Researcher: How does a small protein grip a patch of β-sheet where exposed backbone and small nonpolar side chains lie among arginines? The target is a glycosyl transferase family protein from Cellulomonas, possibly just one domain of it.

Target: MSAQDFTVQVATQRRIDGALVAVGGVDVADGELRVHVGVGHPGAGRPAWLAVGRSLTVPGWGALHVRDVDLAAPGRGLFSFEPEPGRSPAGGARQVGS

Starting minibinder, 88 residues: SIKEGEEYPAVVFALKYKDKNGKDKKTTLILPIESENPSIEELIKQAKEQVKEVKKEVEPENILSIRYVNEDEKPASLLEKVKELLLQ

Predicted structure:
Amino acid sequence: MSAQDFTVQVATQRRIDGALVAVGGVDVADGELRVHVGVGHPGAGRPAWLAVGRSLTVPGWGALHVRDVDLAAPGRGLFSFEPEPGRSPAGGARQVGS
Amino acid sequence: SIKEGEEYPAVVFALKYKDKNGKDKKTTLILPIESENPSIEELIKQAKEQVKEVKKEVEPENILSIRYVNEDEKPASLLEKVKELLLQ
């Protein structure tokens, strides 16, 4: 499964493979571009500031990679999402072993 | 409900504060909301959880300001509640 590229504008959210990815803000800290991002999926934890080049890996969902940050108002994060291996994309029926 | 892949408004507050060293810092408070039209009760519930996490880093006396990040058509009562929660 190839990674999926997308953007999220500050004060917006986007559903990516079943989980909401929300961006609260963008900034520069210690010379690094950062985005404040939260993922609405069990195990994702609290929203976090992530610098460009960092990732958030969430078991049961996948990895969210911060590719770039656009500081031009209103601000946006540029991400790629890499589904966990063997997991079907959202929007289709998914077999669940229960 | 929010459709796969589409971009939709989120409820976000911008918070300015002074850190331990007296430097001006900023962060945001993101309410993780699944529906397009959440009730005020749902929003207050989410705000309580997110404020609790923010207060691990930010003391009430060091808060300089809080406001919506995109104020259009956002309820003033929720902002006032978030201010109350932060100042407790």
């Amino acid at each position: 499964m190839s990674a999926q590229d997308f953007t999220v504008q500050v004060a917006t959210q986007r559903r990516i493979d079943g989980a909401l990815v929300a961006v609260g803000g963008v900034d520069v800290a210690d010379g690094e571009l950062r985005v404040h991002v939260g993922v609405g999926h069990p195990g994702a934890g609290r929203p976090a500031w992530l610098a460009v080049g960092r990732s958030l890996t969430v078991p049961g969902w996948g990895a969210l990679h911060v590719r770039d940050v656009d500081l031009a108002a209103p601000g946006r994060g540029l991400f790629s999402f890499e589904p966990e291996p063997g997991r079907s994309p959202a929007g289709g029926a998914r077999q669940v072993g229960s | 409900s929010i459709k796969e892949g589409e971009e939709y408004p989120a409820v976000v507050f911008a918070l300015k504060y002074k850190d331990k060293n007296g430097k001006d810092k900023k962060t945001t408070l993101i309410l993780p909301i699944e529906s397009e039209n959440p009730s005020i009760e749902e929003l207050i519930k989410q705000a309580k959880e997110q404020v609790k996490e923010v207060k691990k880093e930010v003391e009430p006396e060091n808060i300089l300001s809080i406001r919506y990040v995109n104020e259009d058509e956002k309820p003033a009562s929720l902002l006032e509640k978030v201010k109350e929660l932060l100042l407790q």

Modeller: It has to combine hydrogen bonding, close packing and suitable charge. The binder's first strand pairs with the target backbone around Q13 and R15, its third strand lies across target A22 and G24, and its first helix meets target R46. All structures and binding outcomes here are computed, with no measured affinities behind them.

Researcher: What happens with P to T at position 9?

Modeller: Predicted affinity falls sharply. P9, in the binder's first strand, hydrogen bonds through its backbone to target Q13, whereas the variant has no reliable docked arrangement. Threonine could make that bond too, so I infer that the proline ring helps shape this stretch for binding.

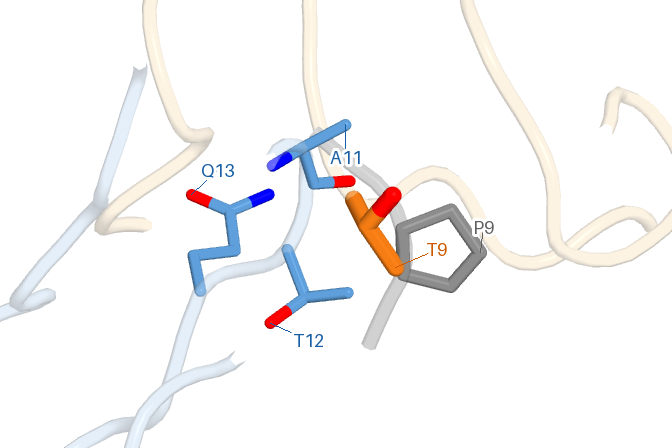
P to T at position 9, overlaid on the earlier pose near target A11, T12 and Q13, with the old side chain gray, the new one orange and target residues blue. These views use one predicted model apiece and draw its polar contacts as dashes; the text counts only contacts that most of the models share.

Researcher: And I to E at position 40?

Modeller: It is predicted to be neutral. Neither side chain at this site in the first helix makes lasting contact with the target, so the new charge has no evident partner there. I40 stays.

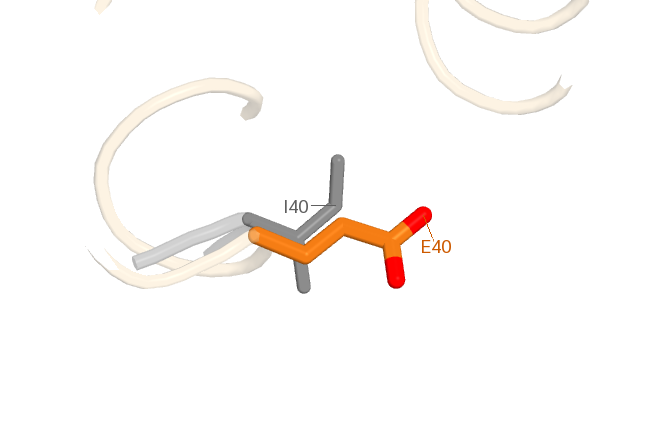
I to E at position 40, with no target residue near enough to draw.

Researcher: What about G to A at position 5, E to F at position 53 and K to E at position 56 together?

Modeller: Predicted affinity is about the same. In the first helix, E56 turns a like-charge encounter with target R46 into a salt bridge, while F53 still touches R46 but gives up its own bridge. In the first strand, A5 loses backbone pairing with target R15, and nearby binder I2 and E4 lose contacts too. Gains and losses may cancel, and the starting design stands.

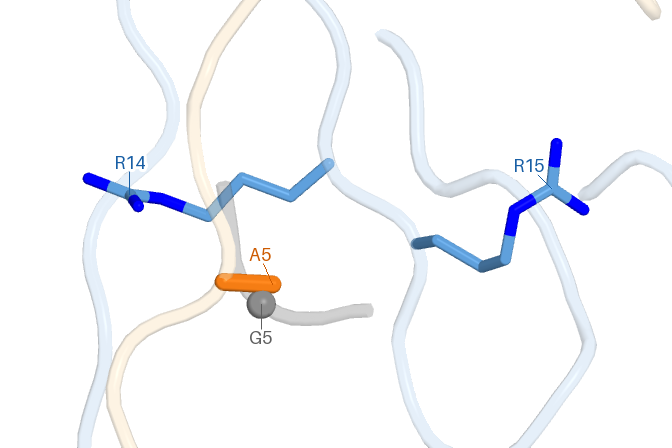
G to A at position 5, beside target R14 and R15.

Researcher: Take T to S at position 28, P to F at position 32 and L to K at position 79.

Modeller: The modelled interaction gets stronger, making this the best design so far. Loop residue P32 has no persistent partner, but F32 covers target L20, A22, G38, V39 and G40. S28, in the third strand, retains threonine's contact with target G24 and hydrogen bond to H36. Position 79, in the second helix, remains off the interface. Binder I30 also gains target V37, and binder Q50 reaches P47. Added nonpolar burial is a plausible cause, though no swap is isolated.

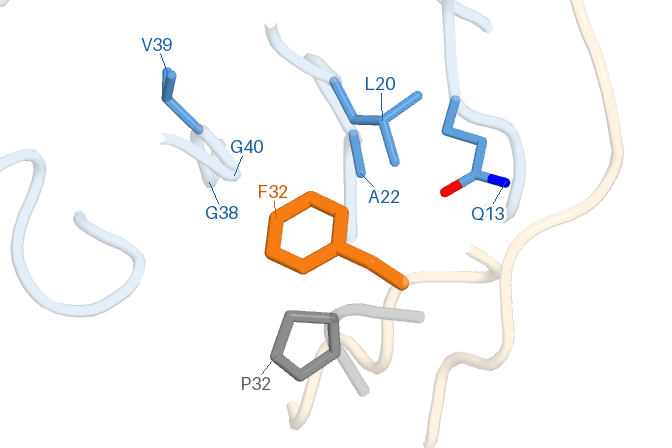
P to F at position 32, among target L20, A22, G38, V39 and G40.

Researcher: How about E to D at position 6, P to Y at position 9 and T to A at position 27?

Modeller: That variant is a far poorer predicted binder and is dropped. Beforehand, first-strand E6 only grazes target Q13 to R15, and third-strand T27 grazes H36 and W49. Afterwards, no trustworthy complex emerges. Losing P9 could suffice, given the threonine result, but the other swaps may contribute.

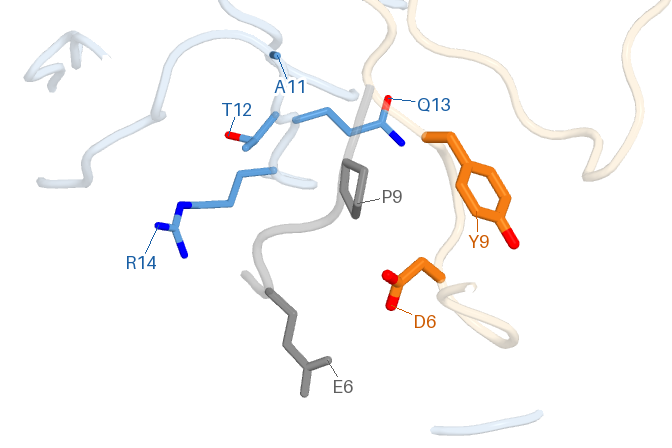
E to D at position 6 and P to Y at position 9, overlaid on the earlier pose near target A11 to R14.

Researcher: What does Y to G at position 8 do?

Modeller: Predicted affinity rises, and this becomes the best design so far. Both residues pair with target Q13 through backbone alone, so the tyrosine ring supplies no evident grip. With glycine, binder E6 gains backbone pairing with target R15, and binder I2 settles against Q13 and R15, although E4 loses contact with R15. Less bulk or more flexibility may let the first strand seat better.

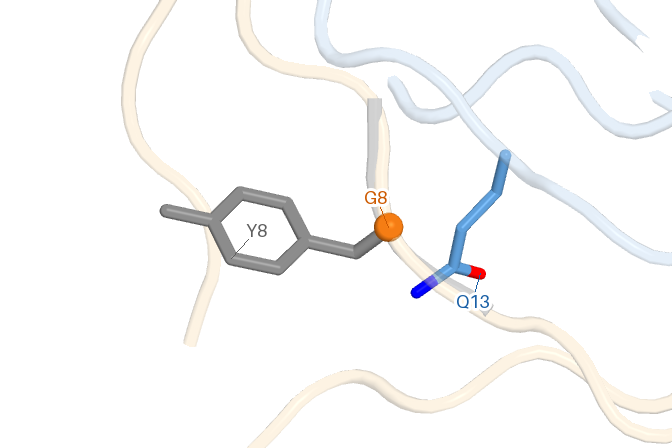
Y to G at position 8, next to target Q13.

Researcher: And I to L at position 33?

Modeller: The modelled interaction is essentially unchanged. This loop residue hydrogen bonds to target Q13 through its backbone, which either isomer can offer. I33 is retained.

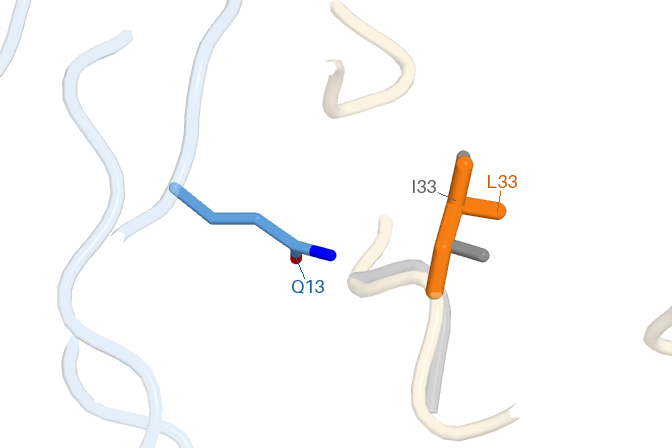
I to L at position 33, near target Q13.

Researcher: Consider N to K at position 21, F to V at position 32 and P to Y at position 75.

Modeller: Predicted affinity is higher, and all three pass into the best design so far. V32 keeps target L20 and G40 but gives up phenylalanine's reach to A22, G38 and V39, while binder E34 gains contact with L20. Loop positions 21 and 75 have no regular target partner before or after. The contacts don't readily explain the gain, but a large ring at position 32 appears unnecessary.

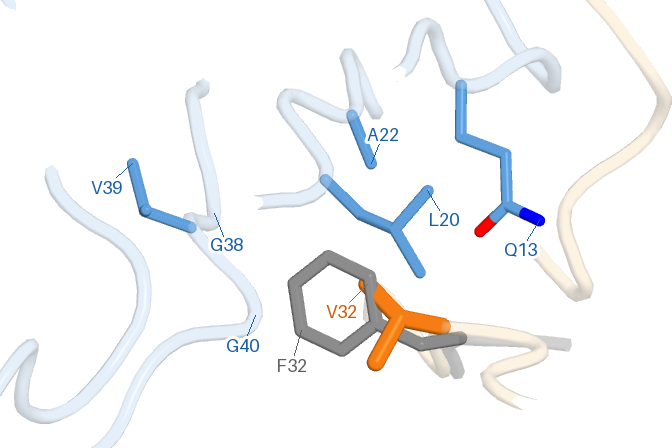
F to V at position 32, with target L20, A22, G38, V39 and G40.

Researcher: What comes of P to G at position 9, V to L at position 12 and V to A at position 32?

Modeller: The modelled interaction gets much weaker, so none is kept. G9 preserves the backbone bond to target Q13. L12, in the second strand, still meets target A11 but loses G24, and A32 merely brushes Q13 and L20. Binder I33 picks up target G38 to G40, while binder I2 loses R14 and R15. A looser backbone and poorer packing could both be responsible.

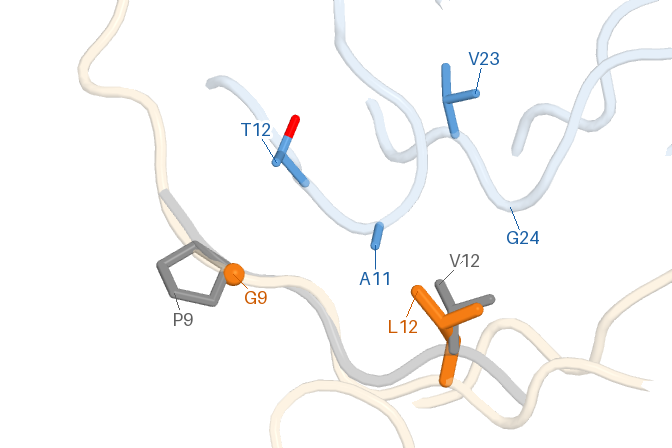
V to L at position 12 and P to G at position 9, near target A11, T12, V23 and G24.

Researcher: What about E to Q at position 53 alone?

Modeller: Predicted affinity holds about level. The helix's salt bridge to target R46 becomes a hydrogen bond, and the side chains still lie together. The negative charge seems dispensable, though E53 stays.

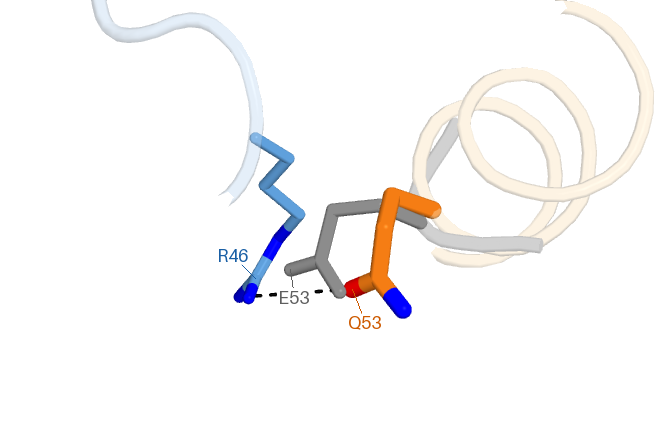
E to Q at position 53, facing target R46.

Researcher: And E to D at position 4?

Modeller: This swap is predicted to be neutral and is not adopted. The shorter loop residue still hydrogen bonds to the backbone of target D17 and G18, but no longer rests against I16 and D17. Binder P9 also loses its bond to Q13, which suggests that proline's value lies beyond that bond.

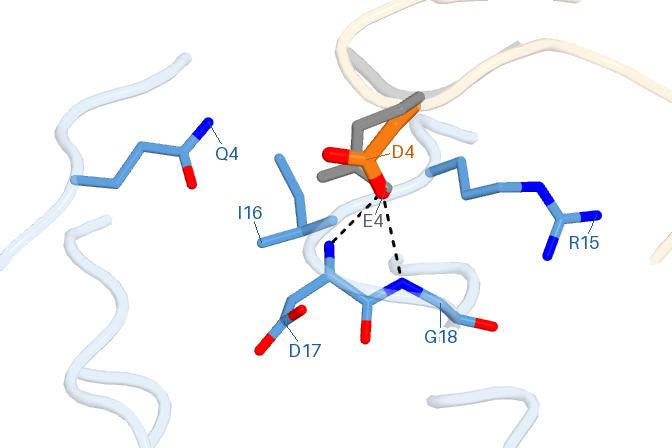
E to D at position 4, beside target I16, D17 and G18.

Researcher: How do P to K at position 9, I to Q at position 30 and E to S at position 53 fare?

Modeller: Predicted affinity is far lower, and the variant is discarded. Third-strand I30 normally nestles among target A22, G24, H36, V37 and P47, a largely nonpolar patch that glutamine should suit poorly. The proline ring and the salt bridge to target R46 go as well. With no dependable pose for the variant, I can't apportion the loss.

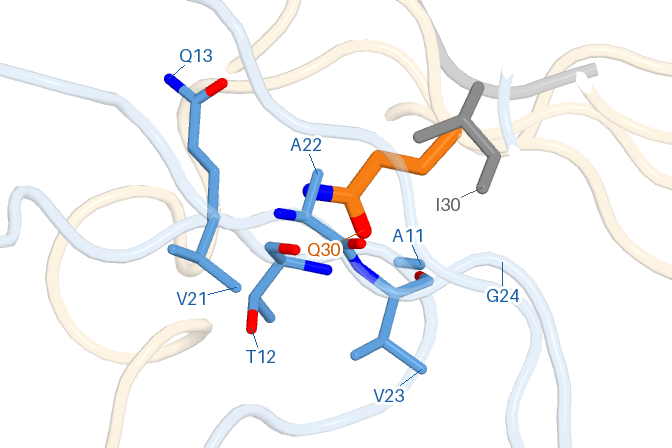
I to Q at position 30, overlaid on the earlier pose near target A22, V23 and G24.

Researcher: Take I to Y at position 2, A to L at position 10 and S to E at position 28.

Modeller: The combination is predicted to be strongly deleterious and is set aside. In the loops, Y2 adds a hydrogen bond to target Q13 but loses R14, and L10 extends to touch A11 and A22. Strand residue E28 keeps the bond to target H36 and reaches W49. Meanwhile, binder E4, K26 and I30 lose contact with target D17, D27 and A22, respectively. The larger side chains may crowd their neighbours out of position, though no single culprit is established.

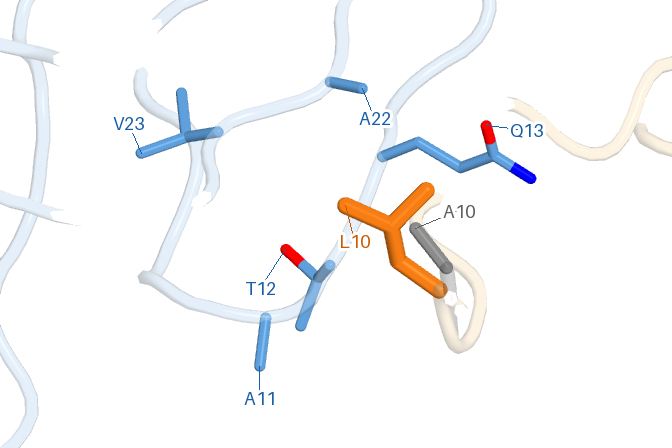
A to L at position 10, among target A11, T12, Q13, A22 and V23.

Researcher: What happens with E to L at position 7?

Modeller: Predicted affinity hardly moves. First-strand E7 forms a salt bridge with target R14 and hydrogen bonds to T12 and the Q9 backbone. Leucine instead lies against V8, T12 and R14, so nonpolar contact may compensate. E7 remains.

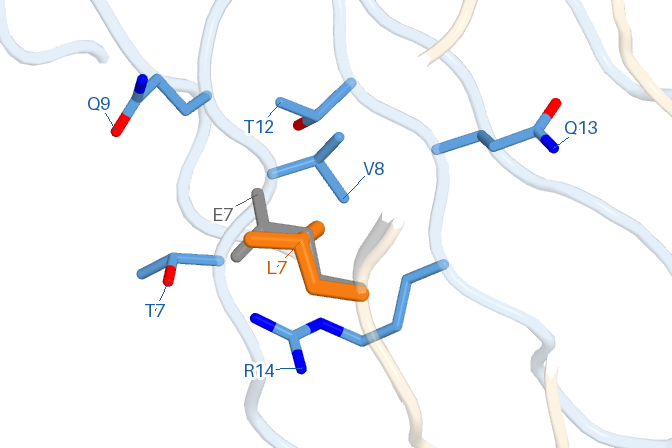
E to L at position 7, near target V8, Q9, T12 and R14.

Researcher: And S to N at position 1?

Modeller: The variant is a comparable predicted binder, so S1 stays. The terminal serine only skims target R15, and asparagine finds no stable partner. Binder I2 loses its packing with R14, R15 and L20 at no apparent cost.

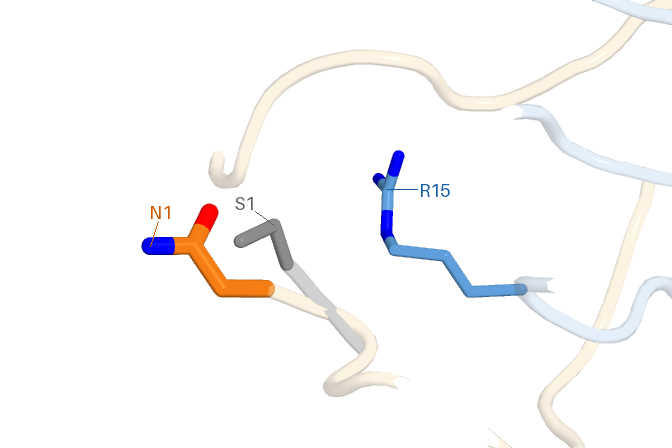
S to N at position 1, near target R15.

Researcher: What about I to E at position 2?

Modeller: The modelled interaction stays about as strong, and I2 is kept. Isoleucine lies against target Q13, R14, R15 and L20, with a backbone bond to R15. Glutamate scarcely reaches R15, but binder S1 takes over that bond. Binder E4 loses packing with D17, and P9 its bond to Q13. This terminal loop seems able to rearrange cheaply.

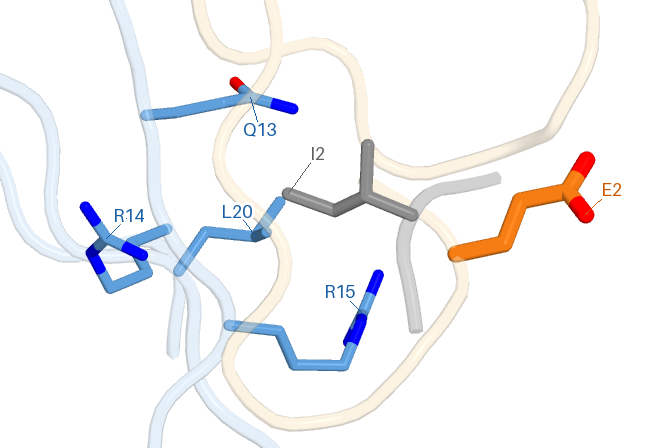
I to E at position 2, with target Q13, R14, R15 and L20.

Researcher: Which design comes out best overall?

Modeller: The one carrying G8, K21, S28, V32, Y75 and K79. Its predicted affinity is far higher than the starting design's, and its modelled interface is confident.

Final design: SIKEGEEGPAVVFALKYKDKKGKDKKTSLILVIESENPSIEELIKQAKEQVKEVKKEVEPENILSIRYVNEDEKYASLKEKVKELLLQ

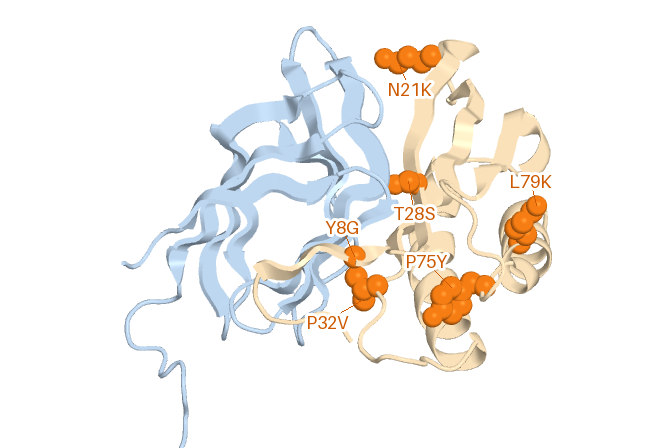
The whole final complex, with the target pale blue, the binder pale orange and side chains that differ from the start as orange spheres.

Researcher: So what does this target want from a binder?

Modeller: The predictions favor backbone pairing of binder positions 5, 6, 8 and 10 with target R15, Q13 and A11, with glycine at 8 and proline at 9. Those two preferences have the firmest support, because single swaps test them.

Beside that strand, the best design places compact nonpolar residues: A10 against target T12 and Q13, V12 against A11 and G24, I30 around A22 and V37, and V32 against L20 and G40. A small hydroxyl side chain at 28 bonds to target H36. These choices rest on grouped swaps and are less certain.

Salt bridges to target R14 and R46 each appear replaceable, and the amino terminus is tolerant. The predictions argue against replacing P9 and, more tentatively, against adding bulk at 10, 12 or 28, making 30 polar, or shrinking 32 to alanine.